The target was a RelE/ParE family toxin of a type II toxin-antitoxin system from Agrobacterium.

Target sequence: MKLRKPFWTTAAREDLFDDHIYIAVENPAAADRFVFDLEAKVRAFAERGLTGVRRDELGRGLRSFTYQKRIVVFQATEEELIVLRILHGHQDLSAIDFKQEEN

Starting nanobody, numbered sequentially along the chain: QVQLVESGGGMVQPGGSLRLSCAASGFTLSSYEMSWVRRAPGKGPEWVSDISDDSSLTYYADSVKGRFTISRDNAKNTLYLQMNSLKPEDTALYYCVKIDYRGDNEIESWGQGTQVTVSS

Predicted structure:
């Protein structure tokens, strides 16, 4: 049985790592929990076929959902949920490069 | 007030077809992500199909891919699930679900469901 698989771009993994470090300064257990819970949410999103909110203003075919004051920006194909970036909710989204590797 | 009313279920022989309908009121159905979910006897919920808020993406669980088609009719504010080549394992209570992304949460609004029974 084939479900949509999460795929994390290099930029998305770097964003996740930076979030972990940022939280861990004050609370290492909370940082671990954040990463675990976000990865689980992305997997559940993919397995349920969820599509989030349209974000064509950021780039054609881009979609998002929010998690703990972050915006998870992704693109979906039939087979994959491709996590492109994890951004802080107050970030200037117009300045961010969302280009993805061509299939 | 959001209301979802499913219909079109019934008893059908294996290999048959049914079209489920979900009549929406209290919101504009064509502006929201919608799902079909089924609950078979003794099993937890299975998310069988999804259509994005702008209808640009559809999703099907492998168990129904190629046999089921999700669609909507904006003029009638109605979601559909066309179910072809039905199998006994498709027997379940089928729910229409509205997905509203609010903060960190997916707020789900469920209908009461319509029963589909595929007898062997």
């Amino acid at each position: 049985m084939k479900l949509r698989k999460p795929f994390w771009t290099t930029a998305a993994r770097e964003d996740l790592f930076d979030d972990h470090i940022y939280i861990a300064v004050e609370n290492p257990a909370a940082a671990d929990r954040f990463v675990f819970d976000l990865e689980a949410k992305v997997r559940a999103f993919a397995e349920r076929g969820l599509t989030g909110v349209r974000r064509d203003e950021l780039g054609r075919g881009l979609r998002s959902f929010t998690y703990q004051k972050r915006i998870v920006v992704f693109q979906a194909t039939e087979e994959e949920l491709i996590v492109l970036r994890i951004l802080h909710g107050h970030q200037d989204l117009s300045a961010i490069d969302f280009k993805q590797e061509e299939n | 007030q959001v209301q979802l009313v499913e219909s079109g279920g019934g008893m059908v022989q294996p290999g048959g077809s049914l079209r489920l309908s979900c009549a929406a009121s209290g919101f504009t159905l064509s502006s929201y992500e919608m799902s079909w979910v089924r609950r078979a006897p003794g099993k937890g919920p299975e998310w069988v199909s999804d259509i994005s808020d702008d209808s640009s993406l559809t999703y099907y669980a492998d168990s129904v891919k190629g046999r089921f088609t999700i669609s909507r009719d904006n003029a009638k504010n109605t979601l559909y699930l066309q179910m072809n080549s039905l199998k006994p394992e498709d027997t379940a209570l089928y729910y229409c679900v509205k997905i509203d992304y609010r903060g960190d949460n997916e707020i789900e609004s469920w209908g009461q469901g319509t029963q589909v029974t595929v007898s062997s």

All structures and binding effects described here came from computation rather than measurement.

## Design 1: Asp104

Where tryptophan was put in place of Asp104 in CDR3, the binder's predicted affinity fell steeply. The aspartate had rested against target Tyr67 and hydrogen-bonded to the Gln68 backbone, while its own backbone bonded to Lys41. The variant could not be placed reliably on the target, perhaps because the indole was too bulky, and was set aside.

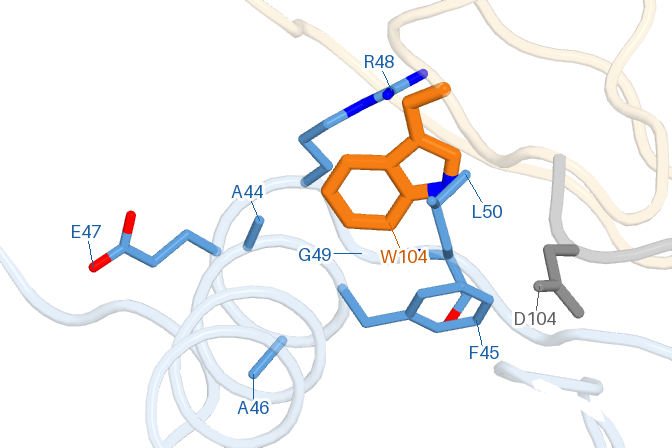
Tryptophan (orange) in place of Asp104 (gray), laid onto the earlier design's pose, with target residues Ala44 to Leu50 in blue. The close-ups each come from a single predicted structure, whose polar contacts are dashed; the discussion ignores those that don't recur across predictions.

## Design 2: Ser31

When lysine was introduced in place of Ser31 in CDR1, the complex was predicted to be tighter. Neither residue made steady contact with the target, and binder Asp53 lost a hydrogen bond to the target's Arg54 backbone, so the contacts did not explain the gain. This became the working design.

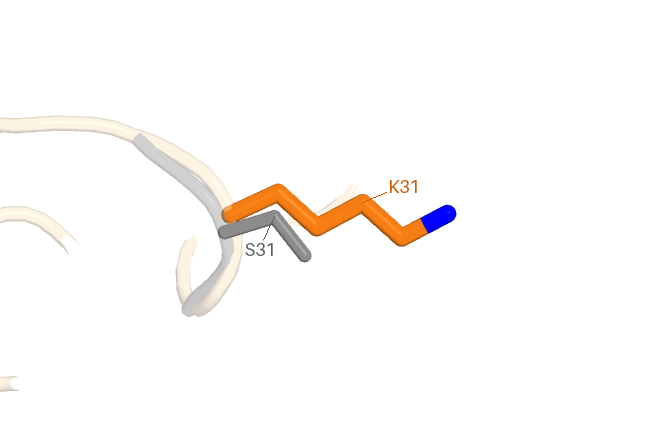
Lysine in place of Ser31, with no target residue near enough to draw.

## Design 3: Ser56

Modelling tyrosine in place of Ser56 in CDR2 suggested essentially unchanged binding. The serine had only grazed target Arg63, and the larger ring found no steady partner, so little seemed to be gained or lost. Serine was retained.

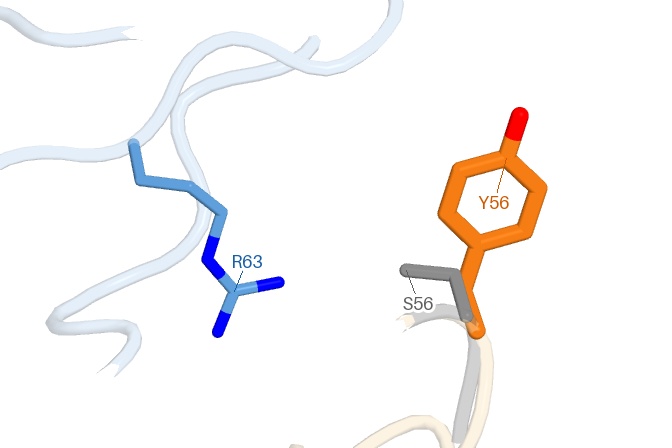
Tyrosine in place of Ser56, with target Arg63.

## Design 4: Asp104

Carrying glycine in place of Asp104, the binder was predicted to bind far less well than the working design. There the aspartate had hydrogen-bonded to target Lys41, Thr66 and the backbone of Tyr67 and Gln68. Glycine merely brushed Thr66, and binder Gly103 lost its backbone bond to that residue, suggesting that the aspartate also steadied the loop. The mutation was dropped.

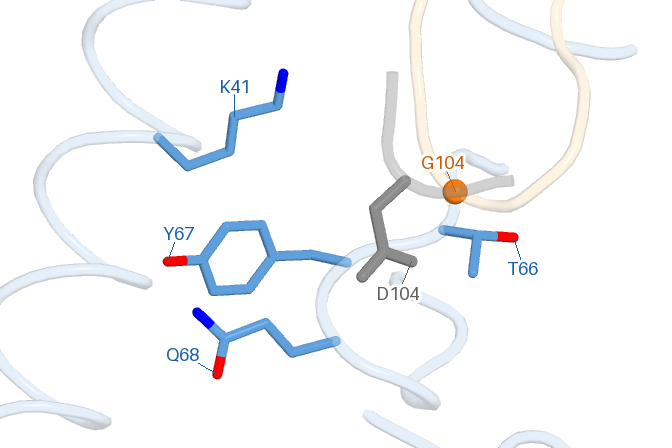
Glycine in place of Asp104, with target Lys41, Thr66, Tyr67 and Gln68.

## Design 5: Asp104

Set against the working design, histidine in place of Asp104 came out far worse in predicted binding. No dependable model of the complex emerged. Although polar, an imidazole ring probably could not reproduce the compact carboxylate's hydrogen bonds along target Thr66 to Gln68. Aspartate stayed.

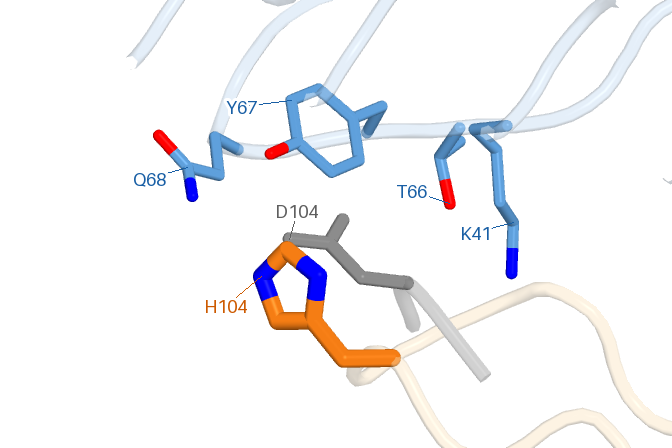
Histidine in place of Asp104, with target Lys41 and Thr66 to Gln68.

## Design 6: Glu106

Where phenylalanine stood in place of Glu106 in CDR3, computed affinity dropped sharply. The glutamate had formed a salt bridge with target Lys41 and lain against Phe45. The variant's binding geometry was uncertain, and this design alone could not separate the loss of charge from the addition of a rigid ring. It was not kept.

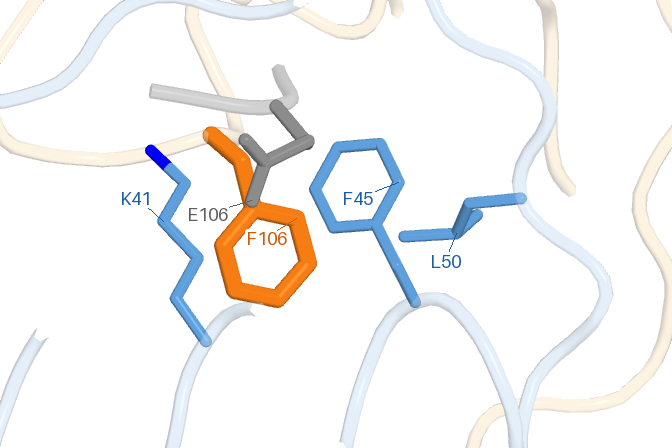
Phenylalanine in place of Glu106, with target Lys41, Phe45 and Leu50.

## Design 7: Glu106

When isoleucine was introduced in place of Glu106, the modelled complex was tighter. The salt bridge to target Lys41 disappeared while contact with Phe45 remained. A branched aliphatic group plausibly suited that nonpolar surface, implying that phenylalanine had suffered from its size or shape more than from the missing charge. Ile106 joined Lys31 in the working design.

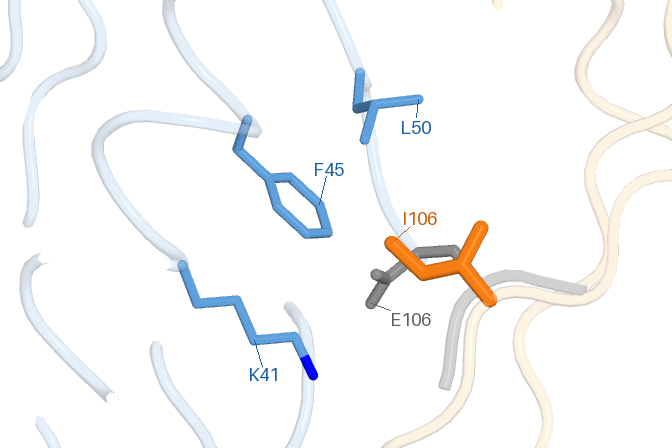
Isoleucine in place of Glu106, with target Lys41, Phe45 and Leu50.

## Design 8: Asp104

Modelling glycine in place of Asp104, now alongside Ile106, suggested much poorer binding. The aspartate's hydrogen bonds again gave way to a glancing contact with target Thr66, and binder Gly103 again lost its bond to that threonine. The nearby isoleucine apparently could not compensate, and the working design stood.

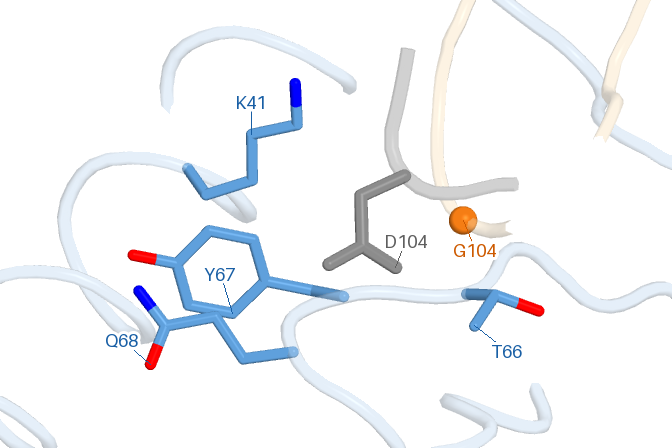
Glycine in place of Asp104, with target Lys41 and Thr66 to Gln68.

## Design 9: Asp53 and Asp104

Carrying tryptophan in place of both Asp53 in CDR2 and Asp104, the binder was severely impaired in predicted binding relative to the working design. The former had made a salt bridge with target Arg63, and the latter had held the segment from Thr66 to Gln68. No reliable complex was obtained, and the loss could not be apportioned, although Trp104 alone had already been costly. Neither mutation was kept.

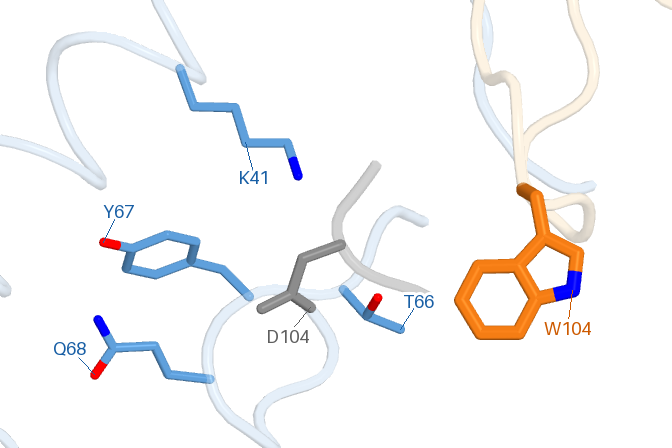
Tryptophan in place of Asp104, laid onto the earlier design's pose, with target Lys41 and Thr66 to Gln68.

## Design 10: Asp104

Compared with the working design, glutamate in place of Asp104 came out worse in computed binding. It kept the charge and the backbone bond to target Lys41, but its bonds to the target backbone shifted from Tyr67 and Gln68 to Gln68 and Lys69. Both it and binder Gly103 ceased to hydrogen-bond with Thr66, although binder Tyr101 gained a bond to the target's Thr51 backbone. The extra methylene seemed to push the carboxylate out of register, and aspartate was retained.

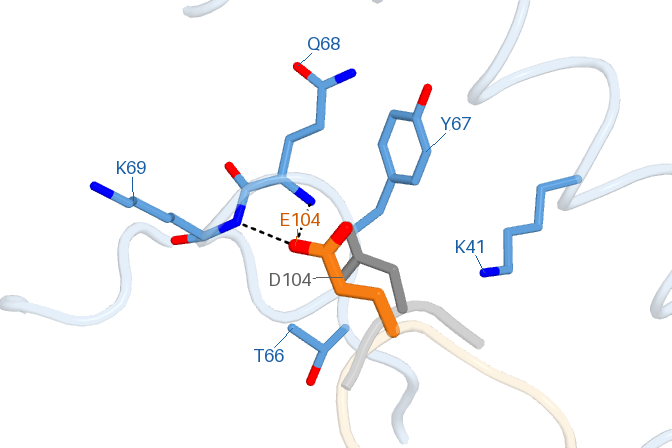
Glutamate in place of Asp104, with target Lys41 and Thr66 to Lys69.

## Design 11: Ser56

Where aspartate was put in place of Ser56, predicted affinity was roughly preserved. Serine had lightly touched target Arg63, yet the acid formed no steady contact, despite its complementary charge. Binder Tyr101 gained a bond to the target's Thr51 backbone without evident benefit. The working design was unchanged.

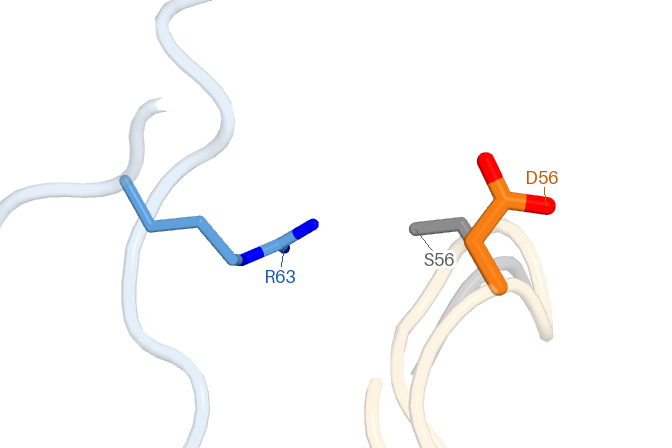
Aspartate in place of Ser56, with target Arg63.

## Design 12: Glu33 and Gly103

When isoleucine was introduced in place of Glu33 in CDR1, with glutamine in place of Gly103 in CDR3, the predicted complex was far weaker. Glu33 had lain against target Leu50 and Thr51, hydrogen-bonding to the Thr51 side chain and the backbone of Thr51 and Gly52. The Gly103 backbone had bonded to target Thr66. The variant had no trustworthy placement. Isoleucine's side chain could not form hydrogen bonds, and glutamine may have strained the loop, but neither mutation was tested alone. Both were dropped.

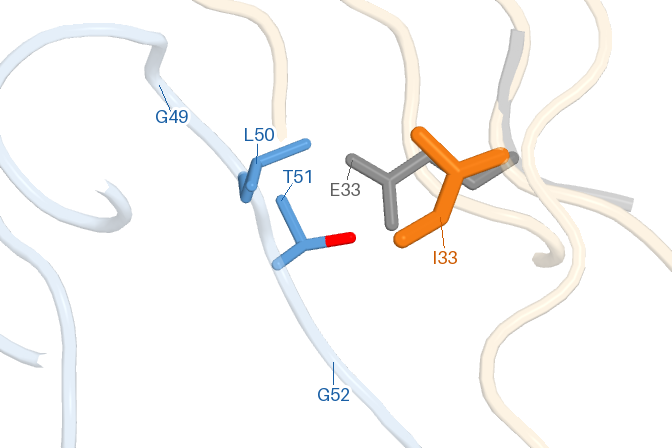
Isoleucine in place of Glu33, laid onto the earlier design's pose, with target Gly49 to Gly52.

## Design 13: Asp53

Modelling tryptophan in place of Asp53 on its own suggested much poorer binding. The salt bridge with target Arg63 was exchanged for a faint contact with Arg54, and binder Asp54 also lost its bridge to Arg63. A new bond from binder Tyr101 to the target's Thr51 backbone apparently did not offset the lost charge pairing. The mutation was not kept.

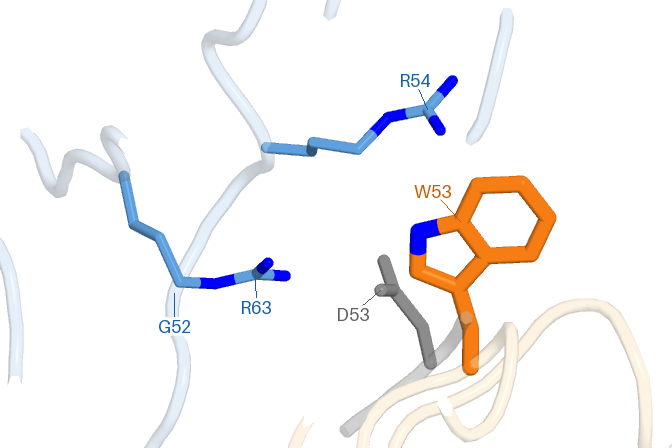
Tryptophan in place of Asp53, with target Gly52, Arg54 and Arg63.

## Design 14: Asp53

Carrying glutamine in place of Asp53, the binder was expected to bind less well than the working design. The amide hydrogen-bonded to target Arg63 and the Gly52 backbone, but the salt bridges from binder positions 53 and 54 to Arg63 were gone. Neutral hydrogen bonds seemed only a partial substitute, and aspartate stayed.

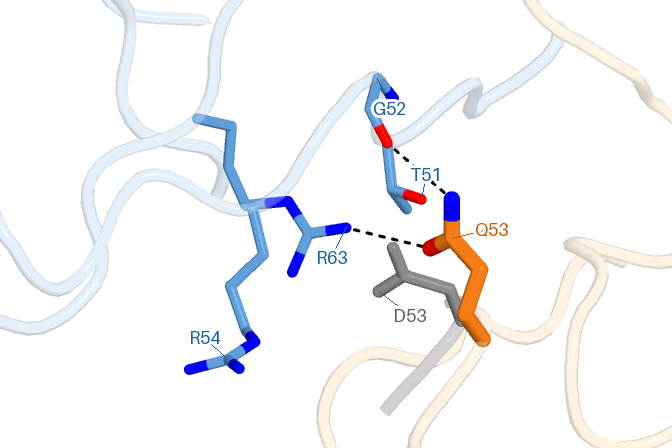
Glutamine in place of Asp53, with target Thr51, Gly52, Arg54 and Arg63.

## Design 15: Tyr101

Against the working design, leucine in place of Tyr101 in CDR3 came out far worse in predicted binding. Leucine still met target Phe45 and Gly52, but lacked tyrosine's contact with Val53 and hydrogen bond to the Gly52 backbone. Binder Tyr59 and Asp62 also lost bonds to the target backbone. Nonpolar contact alone appeared insufficient, and tyrosine was retained.

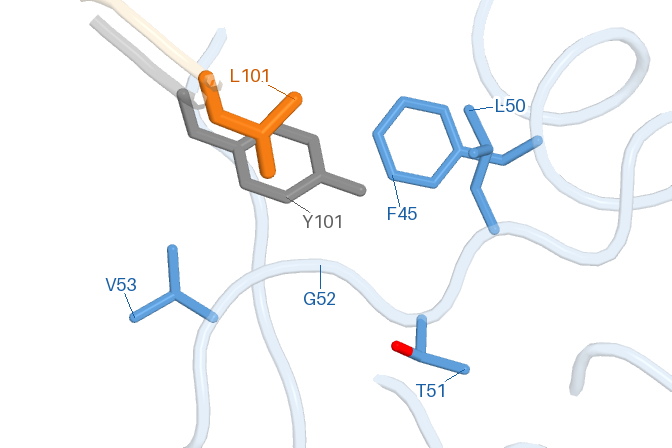
Leucine in place of Tyr101, with target Phe45 and Leu50 to Val53.

## Design 16: Tyr59 and Arg102

Where isoleucine stood in place of Tyr59 in CDR2, and glutamate in place of Arg102 in CDR3, predicted affinity climbed. Tyr59 had bonded to the target's Glu47 backbone and rested on Arg48 and Gly49, whereas isoleucine settled against Leu3, Arg4 and Glu78. Binder Asp53 gained contact with target Arg54, and binder Asp62 let go of target Lys2. Position 102 had no steady partner before or after. New packing or altered charge could have helped, so neither mutation could be credited alone. Both entered the working design.

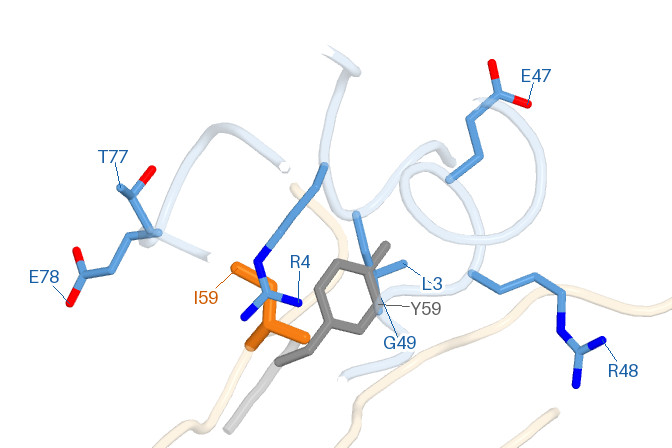
Isoleucine in place of Tyr59, with target Leu3, Arg4, Glu47 to Gly49, Thr77 and Glu78.

## Design 17: Tyr101

When tryptophan was introduced in place of Tyr101, the computed complex was much weaker. Like leucine, it kept contact with target Phe45 and Gly52 but lost Val53 and the Gly52 backbone bond. Binder Asp53 also parted from target Arg54. The site seemed to require tyrosine's shape and hydroxyl more than aromatic bulk, and the mutation was dropped.

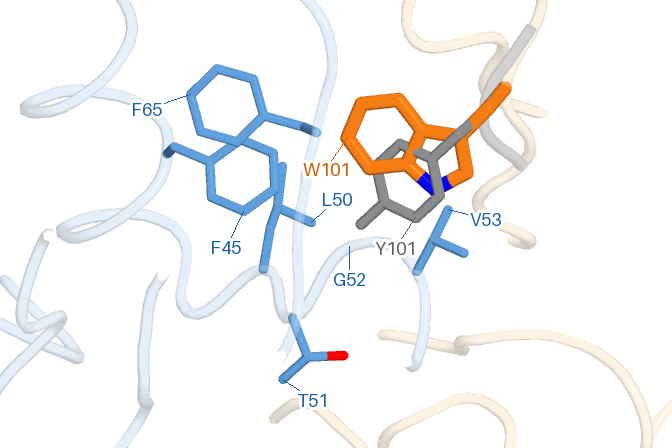
Tryptophan in place of Tyr101, with target Phe45, Leu50 to Val53 and Phe65.

## Design 18: Asp53

Modelling tyrosine in place of Asp53 suggested far poorer binding. The ring maintained contact with target Arg54 but gave up the salt bridge to Arg63, which gained a hydrogen bond from binder Ser56. As with tryptophan and glutamine, the missing charge was a likely cause. Aspartate was retained.

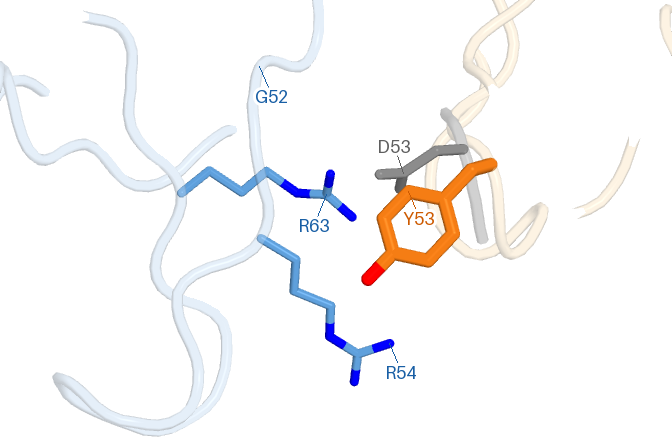
Tyrosine in place of Asp53, with target Gly52, Arg54 and Arg63.

## What the predictions favored

Design 16 was the best overall, with predicted binding far better than the start and a confidently modelled interface. It carried Lys31, Ile59, Glu102 and Ile106.

Final sequence: QVQLVESGGGMVQPGGSLRLSCAASGFTLSKYEMSWVRRAPGKGPEWVSDISDDSSLTIYADSVKGRFTISRDNAKNTLYLQMNSLKPEDTALYYCVKIDYEGDNIIESWGQGTQVTVSS

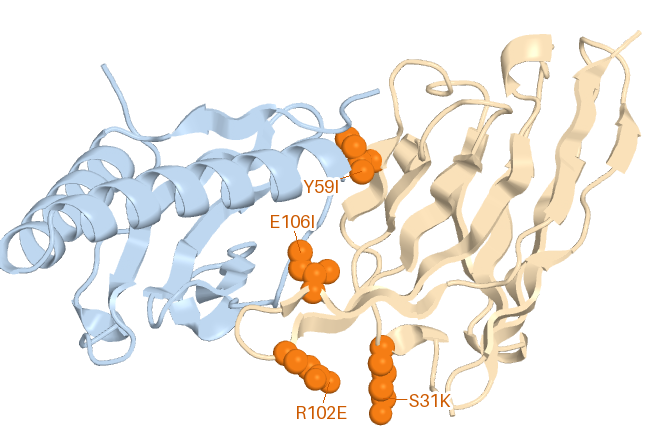
The whole final complex, with the target pale blue, the binder pale orange and side chains that differ from the start as orange spheres.

The predictions favored a binder anchored by closely fitted side chains. Position 104 called for a short carboxylate along target Thr66 to Gln68, with glutamate worse and glycine, histidine and tryptophan far worse. Position 53 called for an acid facing target Arg63, where an amide was costly and large aromatics more so. Position 101 called for tyrosine, lying across target Phe45 and Val53 and bonding to the Gly52 backbone. Binder Glu33 and Gly103 were best left alone, though they were changed only as a pair.

Around these anchors, the predictions favored isoleucine at 106 against target Phe45, and strongly disfavored phenylalanine there. They also favored Ile59 together with Glu102, and Lys31 for reasons the contacts did not reveal, while position 56 was indifferent to the residues tried. The changes to avoid were those that traded a well-placed hydrogen bond to the target backbone, or the charge pairing with Arg63, for bulk or flexibility at the anchors.